# Side-chain changes in a nanobody directed at HypA

The surface that this nanobody covers on HypA, a hydrogenase maturation factor from the Terrabacteria group, is mostly one helical face and the loop that follows it. A tyrosine and a phenylalanine lie exposed there, with two glutamates and a glutamine close by.

The target sequence is: MHELSIAKSLIELACGEAEKVDRAVEAVHIKVGAMSGVVPETLVYAYEFVSQGTILEGSRLIIEDVPVTIFCQPCGKLQELSGIQSFACPECGAVSSDLRAGRELEITALEVACAAGDRG

The starting nanobody, a VHH of 116 residues, is: QVQLVESGGGLVRTGGSLRLSCAASGSLGGLYLIKWYRQAPGLQREWIATIGMEDMLLYASSVEGRFTGSRENEETVYLYLNNLEPEDTAVYYCEVFVIRLRRSYWGQGTQVTVSS

A model of the two together, with the target as the first chain:
């Protein structure tokens, strides 16, 4: 399962960051581009499995889906696409190979628990 | 409407073996994990194994090497408890965790008692 390898990498990176903050992690936030080839529900499944027995056990994986954005040369601007089956500009129909978003696979934030004995 | 039934518990001597089963009734729909826990009197519930699809298995260090999970079919899983010790005495529970819903369904548990 492709998502299992990705989940292992996410857990490894997130555990490293969690150790630095010395607090329980409640959620890991990631961006997943439409072109990444990742199925979000399957990635959550893999994350839940791989996180067992780690300091991330019980934490949530929060996925932000990132649509494909192309630069349309004839329109001279960025155009967001509704899918990945065609890279044609939705305004003018011109096909573009200039992808500006949609390939993301990265951690963007960790949600941490409030410290017991909040002293702040 | 998922209902879970654990079975296979009982009284066994130190060094003995048992096979626990967890049977789900109803359609689970979508992706899910089956997890095994145990709880001895006066202690916190302890995770001991997770069984995924396609032979995905993970064990807590306290039971690794002695306990083995397997899937019979989409509705039934087993947990083989080998080389049992008195400290393994507990009520054993299964949980089905449905990914899309982030919802858990629990059985009522099955008692395992290991005598000296």
């Amino acid at each position: 399962m492709h998502e299992l390898s990705i989940a292992k990498s996410l857990i490894e990176l997130a555990c490293g960051e969690a150790e630095k903050v010395d607090r329980a992690v409640e959620a890991v936030h990631i961006k997943v581009g439409a072109m990444s080839g990742v199925v979000p529900e399957t990635l959550v499944y893999a994350y839940e499995f791989v996180s067992q027995g780690t300091i991330l056990e019980g934490s949530r994986l929060i996925i932000e889906d990132v649509p494909v954005t192309i630069f349309c040369q004839p329109c001279g601007k960025l155009q967001e696409l509704s899918g990945i089956q065609s890279f044609a500009c939705p305004e003018c129909g011109a096909v573009s190979s200039d992808l500006r978003a949609g390939r993301e696979l990265e951690i963007t934030a960790l949600e941490v628990a409030c410290a017991a004995g909040d002293r702040g | 409407q998922v209902q879970l039934v654990e079975s296979g518990g009982g009284l066994v001597r130190t060094g003995g073996s048992l096979r626990l089963s967890c049977a789900a009734s109803g359609s689970l729909g979508g992706l899910y994990l089956i997890k095994w826990y145990r709880q001895a009197p006066g202690l916190q519930r302890e995770w001991i194994a997770t069984i995924g699809m396609e032979d995905m298995l993970l064990y807590a260090s306290s039971v690794e090497g002695r306990f083995t999970g397997s899937r019979e079919n989409e509705e039934t899983v087993y947990l083989y408890l080998n080389n049992l010790e008195p400290e393994d005495t507990a009520v054993y529970y299964c949980e089905v965790f449905v990914i899309r819903l982030r919802r858990s369904y629990w059985g009522q548990g099955t008692q395992v008692t290991v005598s000296s």

All structures and outcomes here come from computational prediction, and none from measurement. Residues are numbered sequentially along each chain, without an antibody numbering scheme, and belong to the binder unless marked as the target's. Each mutant is built on, and compared with, the best design so far, called the incumbent.

## L58G

L58, in CDR2, rests against target F49 and Q52. With glycine in its place, the mutant comes out ahead in the prediction and becomes the incumbent. G58 only grazes target F49, while M56 gains a contact with target M1. Removing the side chain may let CDR2 settle more comfortably against the target.

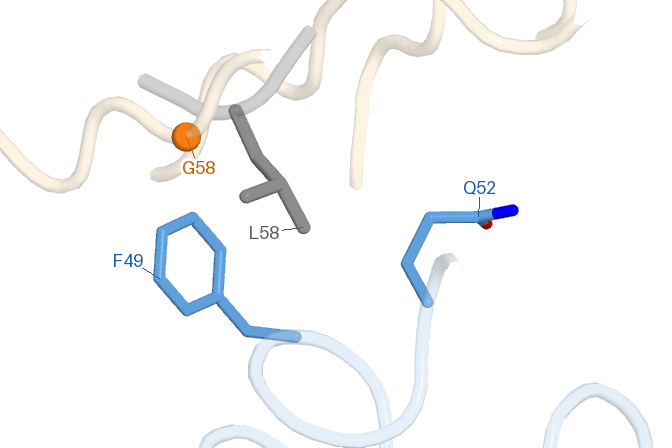
L58G beside target F49 and Q52, with the old side chain in gray, the new residue in orange and the target's residues in blue. Only one of the repeated predictions is pictured each time, with dashes for its possible hydrogen bonds; the description keeps to bonds found in a majority of the models.

## Y32D + G52R

Y32 in CDR1 brushes target Y45, and G52 in CDR2 brushes target Y45 and F49. The pair of changes is expected to hurt badly, and no reliable binding pose emerges. Arginine may be too large for the space beside the two rings, though the aspartate could also contribute.

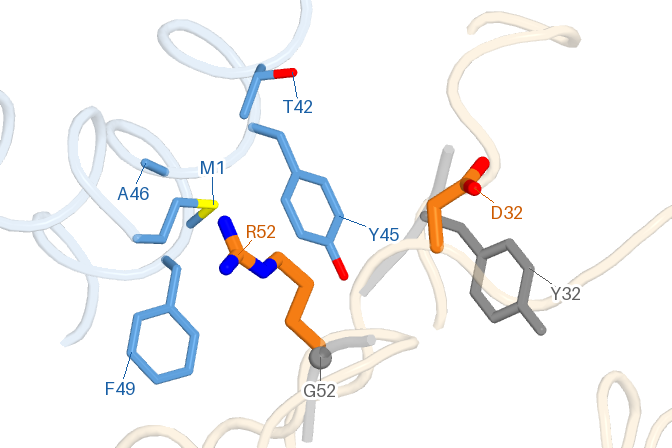
Y32D + G52R laid onto the earlier design's pose, with target M1, T42, Y45, A46 and F49.

## G52P

Here G52, lightly touching target Y45 and F49, changes alone. The proline mutant falls far behind in the prediction and cannot be placed with confidence. The position probably needs glycine's small size or its backbone freedom, both of which proline takes away.

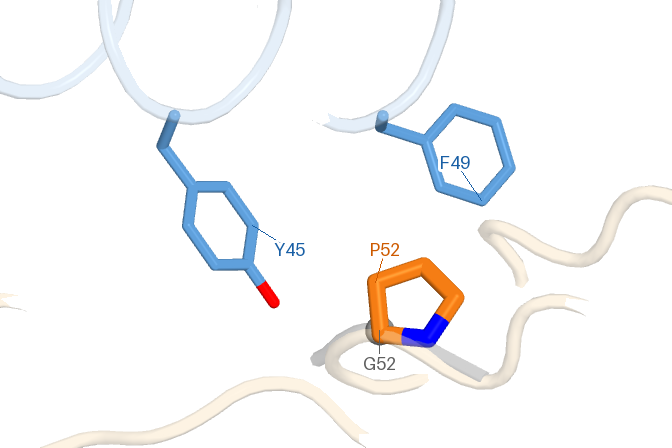
G52P laid onto the earlier design's pose, with target Y45 and F49.

## Y32W + L33F + T50I + G52R

L33 in CDR1 lies against target Y45, E48 and F49, and T50 in CDR2 against target F49; Y32 and G52 make only glancing contacts. Enlarging all four is expected to do severe harm, and the pose is uncertain. Crowding around the target's rings is plausible, although the loss of G52 might suffice by itself.

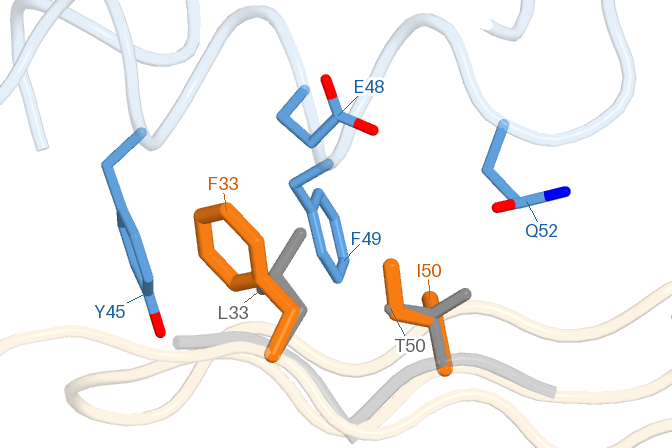
L33F and T50I from this mutant, laid onto the earlier design's pose, with target Y45, E48, F49 and Q52.

## F97R + L101R

In CDR3, F97 leans on target E48, whereas L101 has no stable contact. The double arginine mutant comes out ahead in the prediction, and both changes are carried forward.

R97 keeps the contact with target E48 and adds a salt bridge, apparently replacing one from K35. R101 still makes no lasting contact. L31 gains target T42, while I99 loses its contact with target E48 and R102 its packing against target R60. A positive side chain should suit a carboxylate better than a phenyl ring does, making R97 the likelier contributor, but neither change is tested alone.

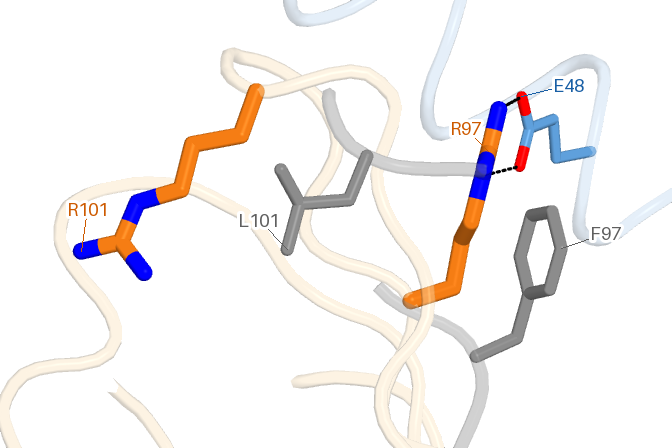
F97R + L101R, with target E48.

## R100L

R100, in CDR3, lies alongside target E41. Leucine here is expected to hurt, so the incumbent stays. L100 still touches the glutamate, but L31 loses target E41 and T42, despite new contacts from Y32, K35 and M53. The arginine's charge probably helps hold this acidic end of the site in a way that nonpolar contact cannot.

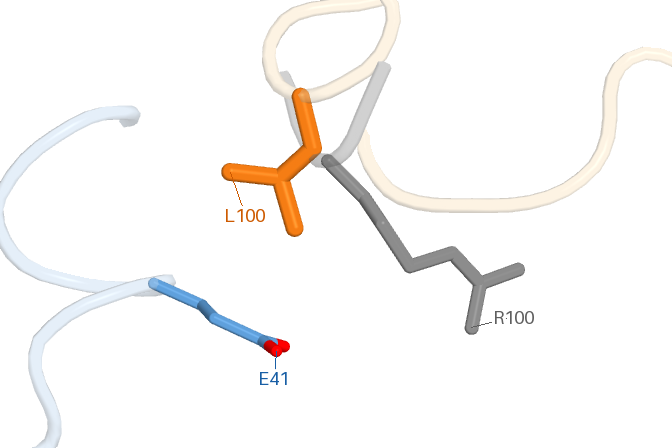
R100L, with target E41.

## L33F + R100G

L33 contacts target Y45, E48 and F49, and R100 contacts target E41. The prediction puts this mutant far behind. F33 keeps the same three partners, but G100 has no stable contact, and K35 and framework residue W47 lose their packing against target Q52 and G53, respectively. Losing the arginine is again a likely cost, and the bulkier F33 may add to it by shifting the binder.

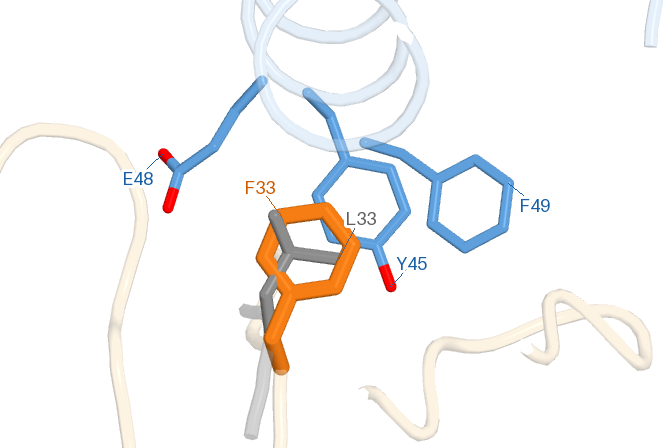
L33F from this mutant, with target Y45, E48 and F49.

## Y32F

Y32 only skims target Y45. Removing its hydroxyl leaves the prediction about level, and the change is not kept. F32 skims the same ring, with minor contact shifts at M56, R97 and I99. The hydroxyl seems to contribute little.

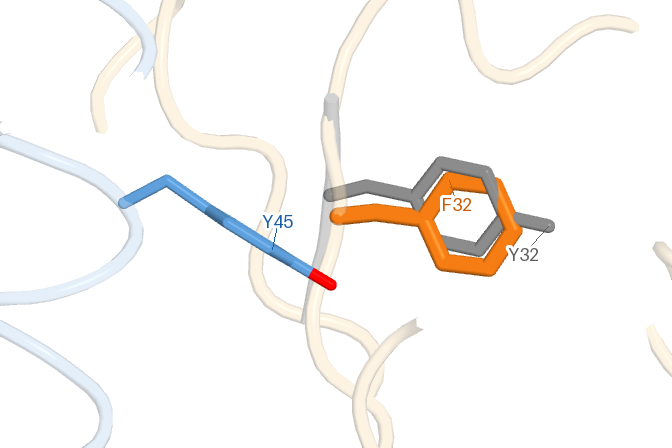
Y32F, with target Y45.

## G30T + G58E

G30 in CDR1 grazes target E41, and G58 grazes target F49. Replacing both glycines leaves the mutant behind in the prediction. T30 has no lasting contact, E58 presses on target F49, and L31 loses target T42. A carboxylate against a nonpolar ring may be unfavorable, though threonine could also restrict CDR1.

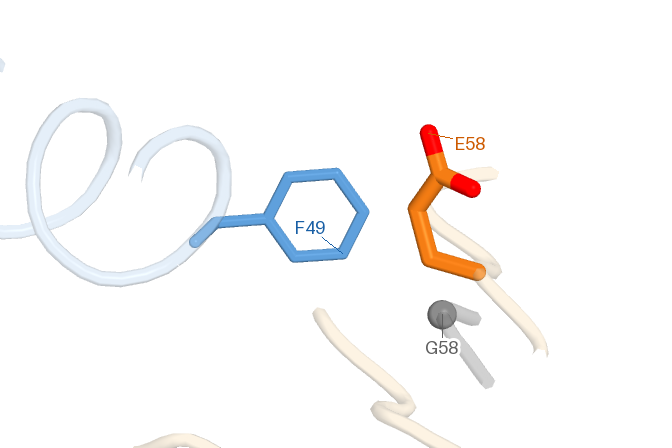
G58E from this mutant, with target F49.

## M53K + R103E

M53 in CDR2 forms a backbone hydrogen bond with target Y45, while R103 in CDR3 has no regular partner. Together the changes make no appreciable predicted difference, and the incumbent stands. K53 preserves the hydrogen bond and E103 stays clear of the target. A bond made through the backbone can survive a new side chain, which may explain the tolerance.

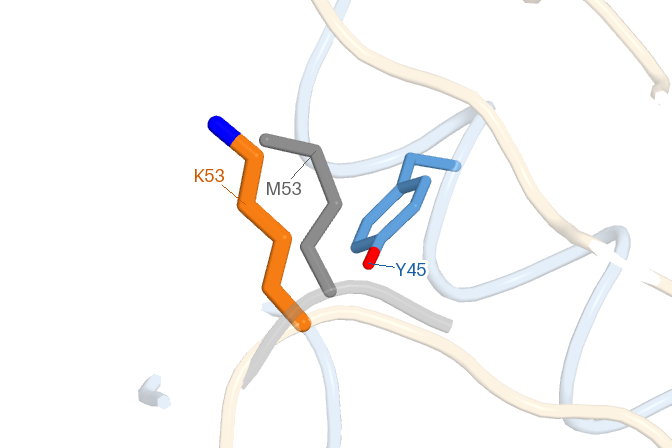
M53K from this mutant, with target Y45.

## L31N + L57W + G58Y + I99E

L31 in CDR1 covers target E41, T42 and Y45, and I99 in CDR3 covers target V44 and Y45. In CDR2, L57 and G58 just reach target F49. The combination is expected to hurt greatly and yields no dependable pose. It makes two hydrophobic contacts polar, brings a negative charge near the target's glutamates and adds bulk to CDR2, any of which could be responsible.

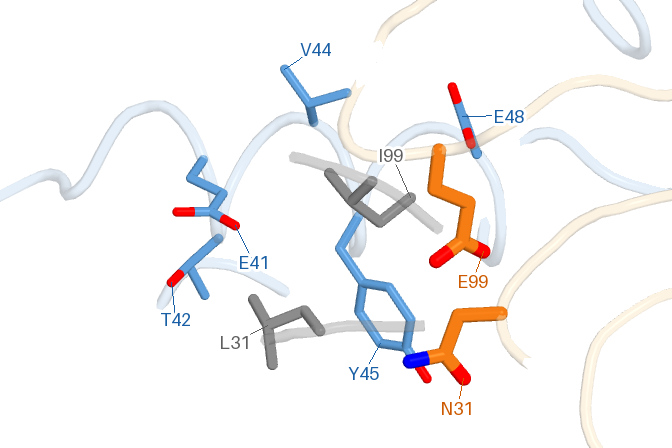
L31N and I99E from this mutant, with target E41, T42, V44, Y45 and E48.

## L33M + T50V

L33 and T50 both meet target F49, and L33 also meets target Y45 and E48. This conservative pair comes out behind in the prediction. M33 retains all three partners, V50 adds target Q52, and M56 reaches target L4. These contacts do not explain the setback, and show that touching more residues need not improve a design.

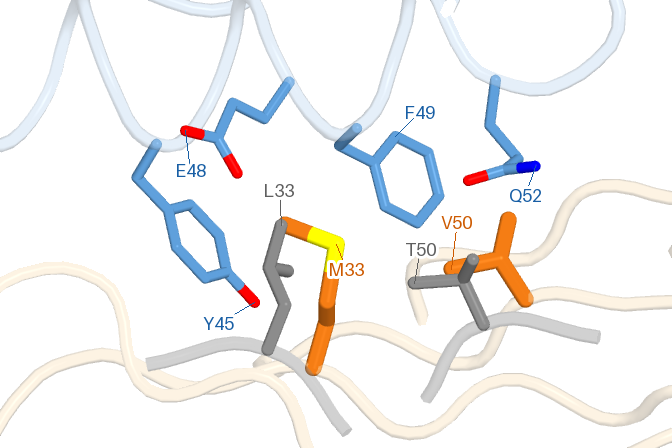
L33M + T50V, with target Y45, E48, F49 and Q52.

## L33G + T50N + L57T + G58D

All four original residues border target F49, L33 and T50 closely and L57 and G58 loosely. The mutant trails by a wide margin in the prediction, with no trustworthy pose. Stripping away L33 and surrounding the ring with polar groups probably dismantles its hydrophobic cover, though the individual effects cannot be separated.

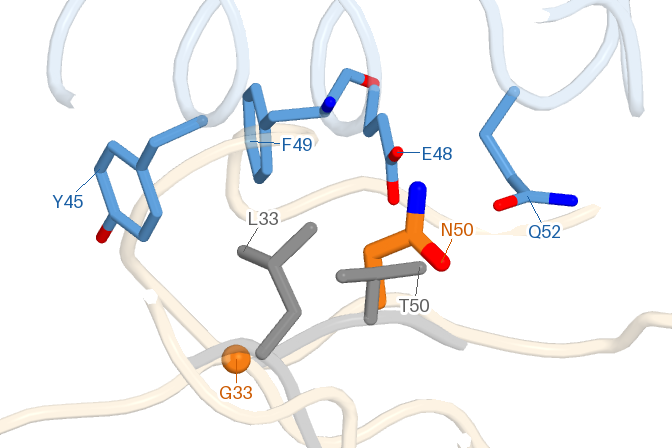
L33G and T50N from this mutant, laid onto the earlier design's pose, with target Y45, E48, F49 and Q52.

## L31F

L31 sits against target E41, T42 and Y45. Phenylalanine is expected neither to help nor to hurt, and leucine is retained. F31 touches the same three residues, suggesting that this position has room for a larger hydrophobic group but gains little from it.

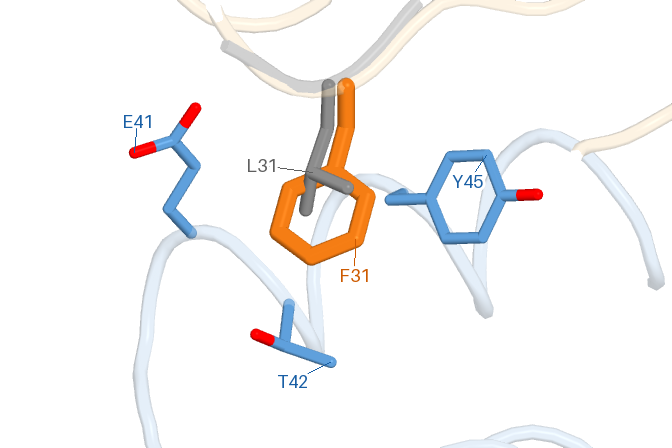
L31F, with target E41, T42 and Y45.

## G58S + I99R

G58 is in slight contact with target F49, and I99 rests on target V44 and Y45. In the prediction, this mutant lands far behind. S58 now sits against target F49, while R99 keeps target V44 but loses Y45. L31 also loses target E41, and M56 loses target M1. Despite the nearby glutamates, position 99 seems to need a nonpolar side chain, although filling the space at 58 may share the blame.

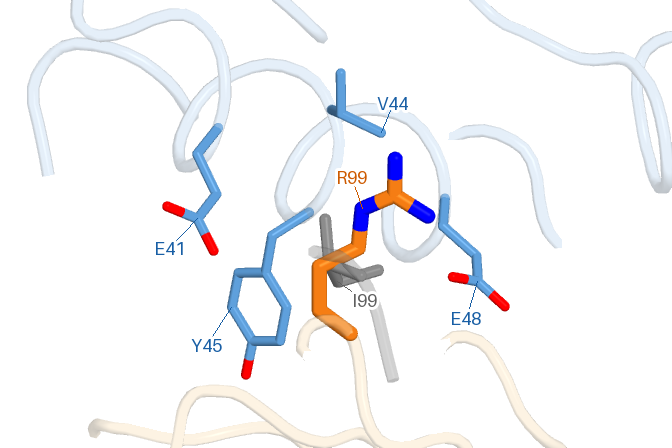
I99R from this mutant, with target E41, V44, Y45 and E48.

## Y32H + M53F + V98I + R103E

Y32 brushes target Y45 and M53 hydrogen-bonds to it through the backbone; V98 and R103, in CDR3, have no steady partners. The set is expected to help and becomes the incumbent.

F53 keeps the hydrogen bond and also packs against target Y45. H32 remains peripheral, and I98 and E103 make no stable contact. L31 loses target T42, and R97 packs less against target E48 while keeping its salt bridge. Aromatic contact at 53 is a plausible source of the gain, but no mutant isolates it.

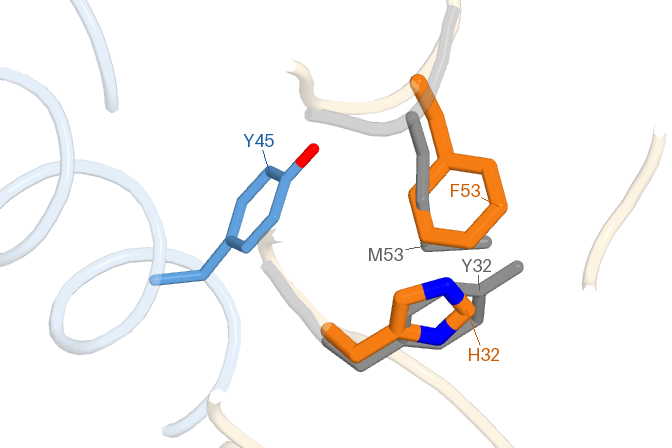
Y32H and M53F from this mutant, with target Y45.

## The resulting design

The best design overall carries Y32H + M53F + L58G + F97R + V98I + L101R + R103E. It comes out far ahead of the starting nanobody in the prediction, with a confidently modelled interface.

Its sequence is: QVQLVESGGGLVRTGGSLRLSCAASGSLGGLHLIKWYRQAPGLQREWIATIGFEDMLGYASSVEGRFTGSRENEETVYLYLNNLEPEDTAVYYCEVRIIRRRESYWGQGTQVTVSS

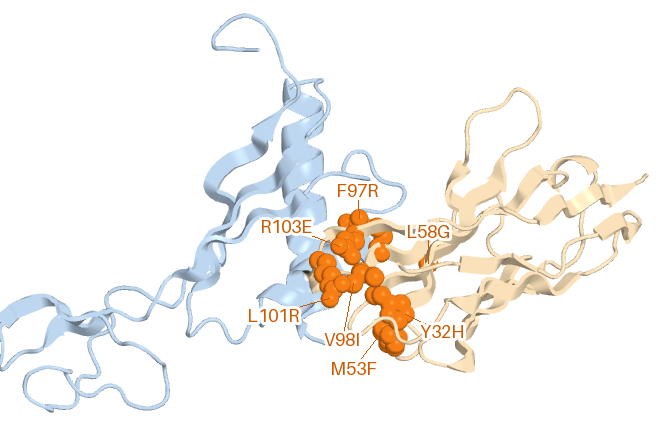
The whole final complex, with the target in pale blue, the binder in pale orange and side chains that differ from the start as orange spheres.

## What the predictions favor against HypA

The predictions favor a largely hydrophobic cover over target Y45 and F49. L33 spans both rings, as does M56; L31, F53 and I99 surround the tyrosine, and T50 meets the phenylalanine. Position 31 accepts leucine or phenylalanine, whereas every mutant that alters L33, T50 or I99 falls behind, always with other changes present.

Around this core, positive charge is favored opposite the glutamates, with R97 forming a salt bridge to target E48 and R100 to target E41. K35 and W47 hold the edge at target Q52, and R102 hydrogen-bonds to the backbone of target L61.

Glycine is preferred at 52 and 58, next to the target's rings. The changes to avoid, on this computed evidence, are filling those two positions, removing the arginine at 100, and putting polar or charged groups in place of L33 or I99.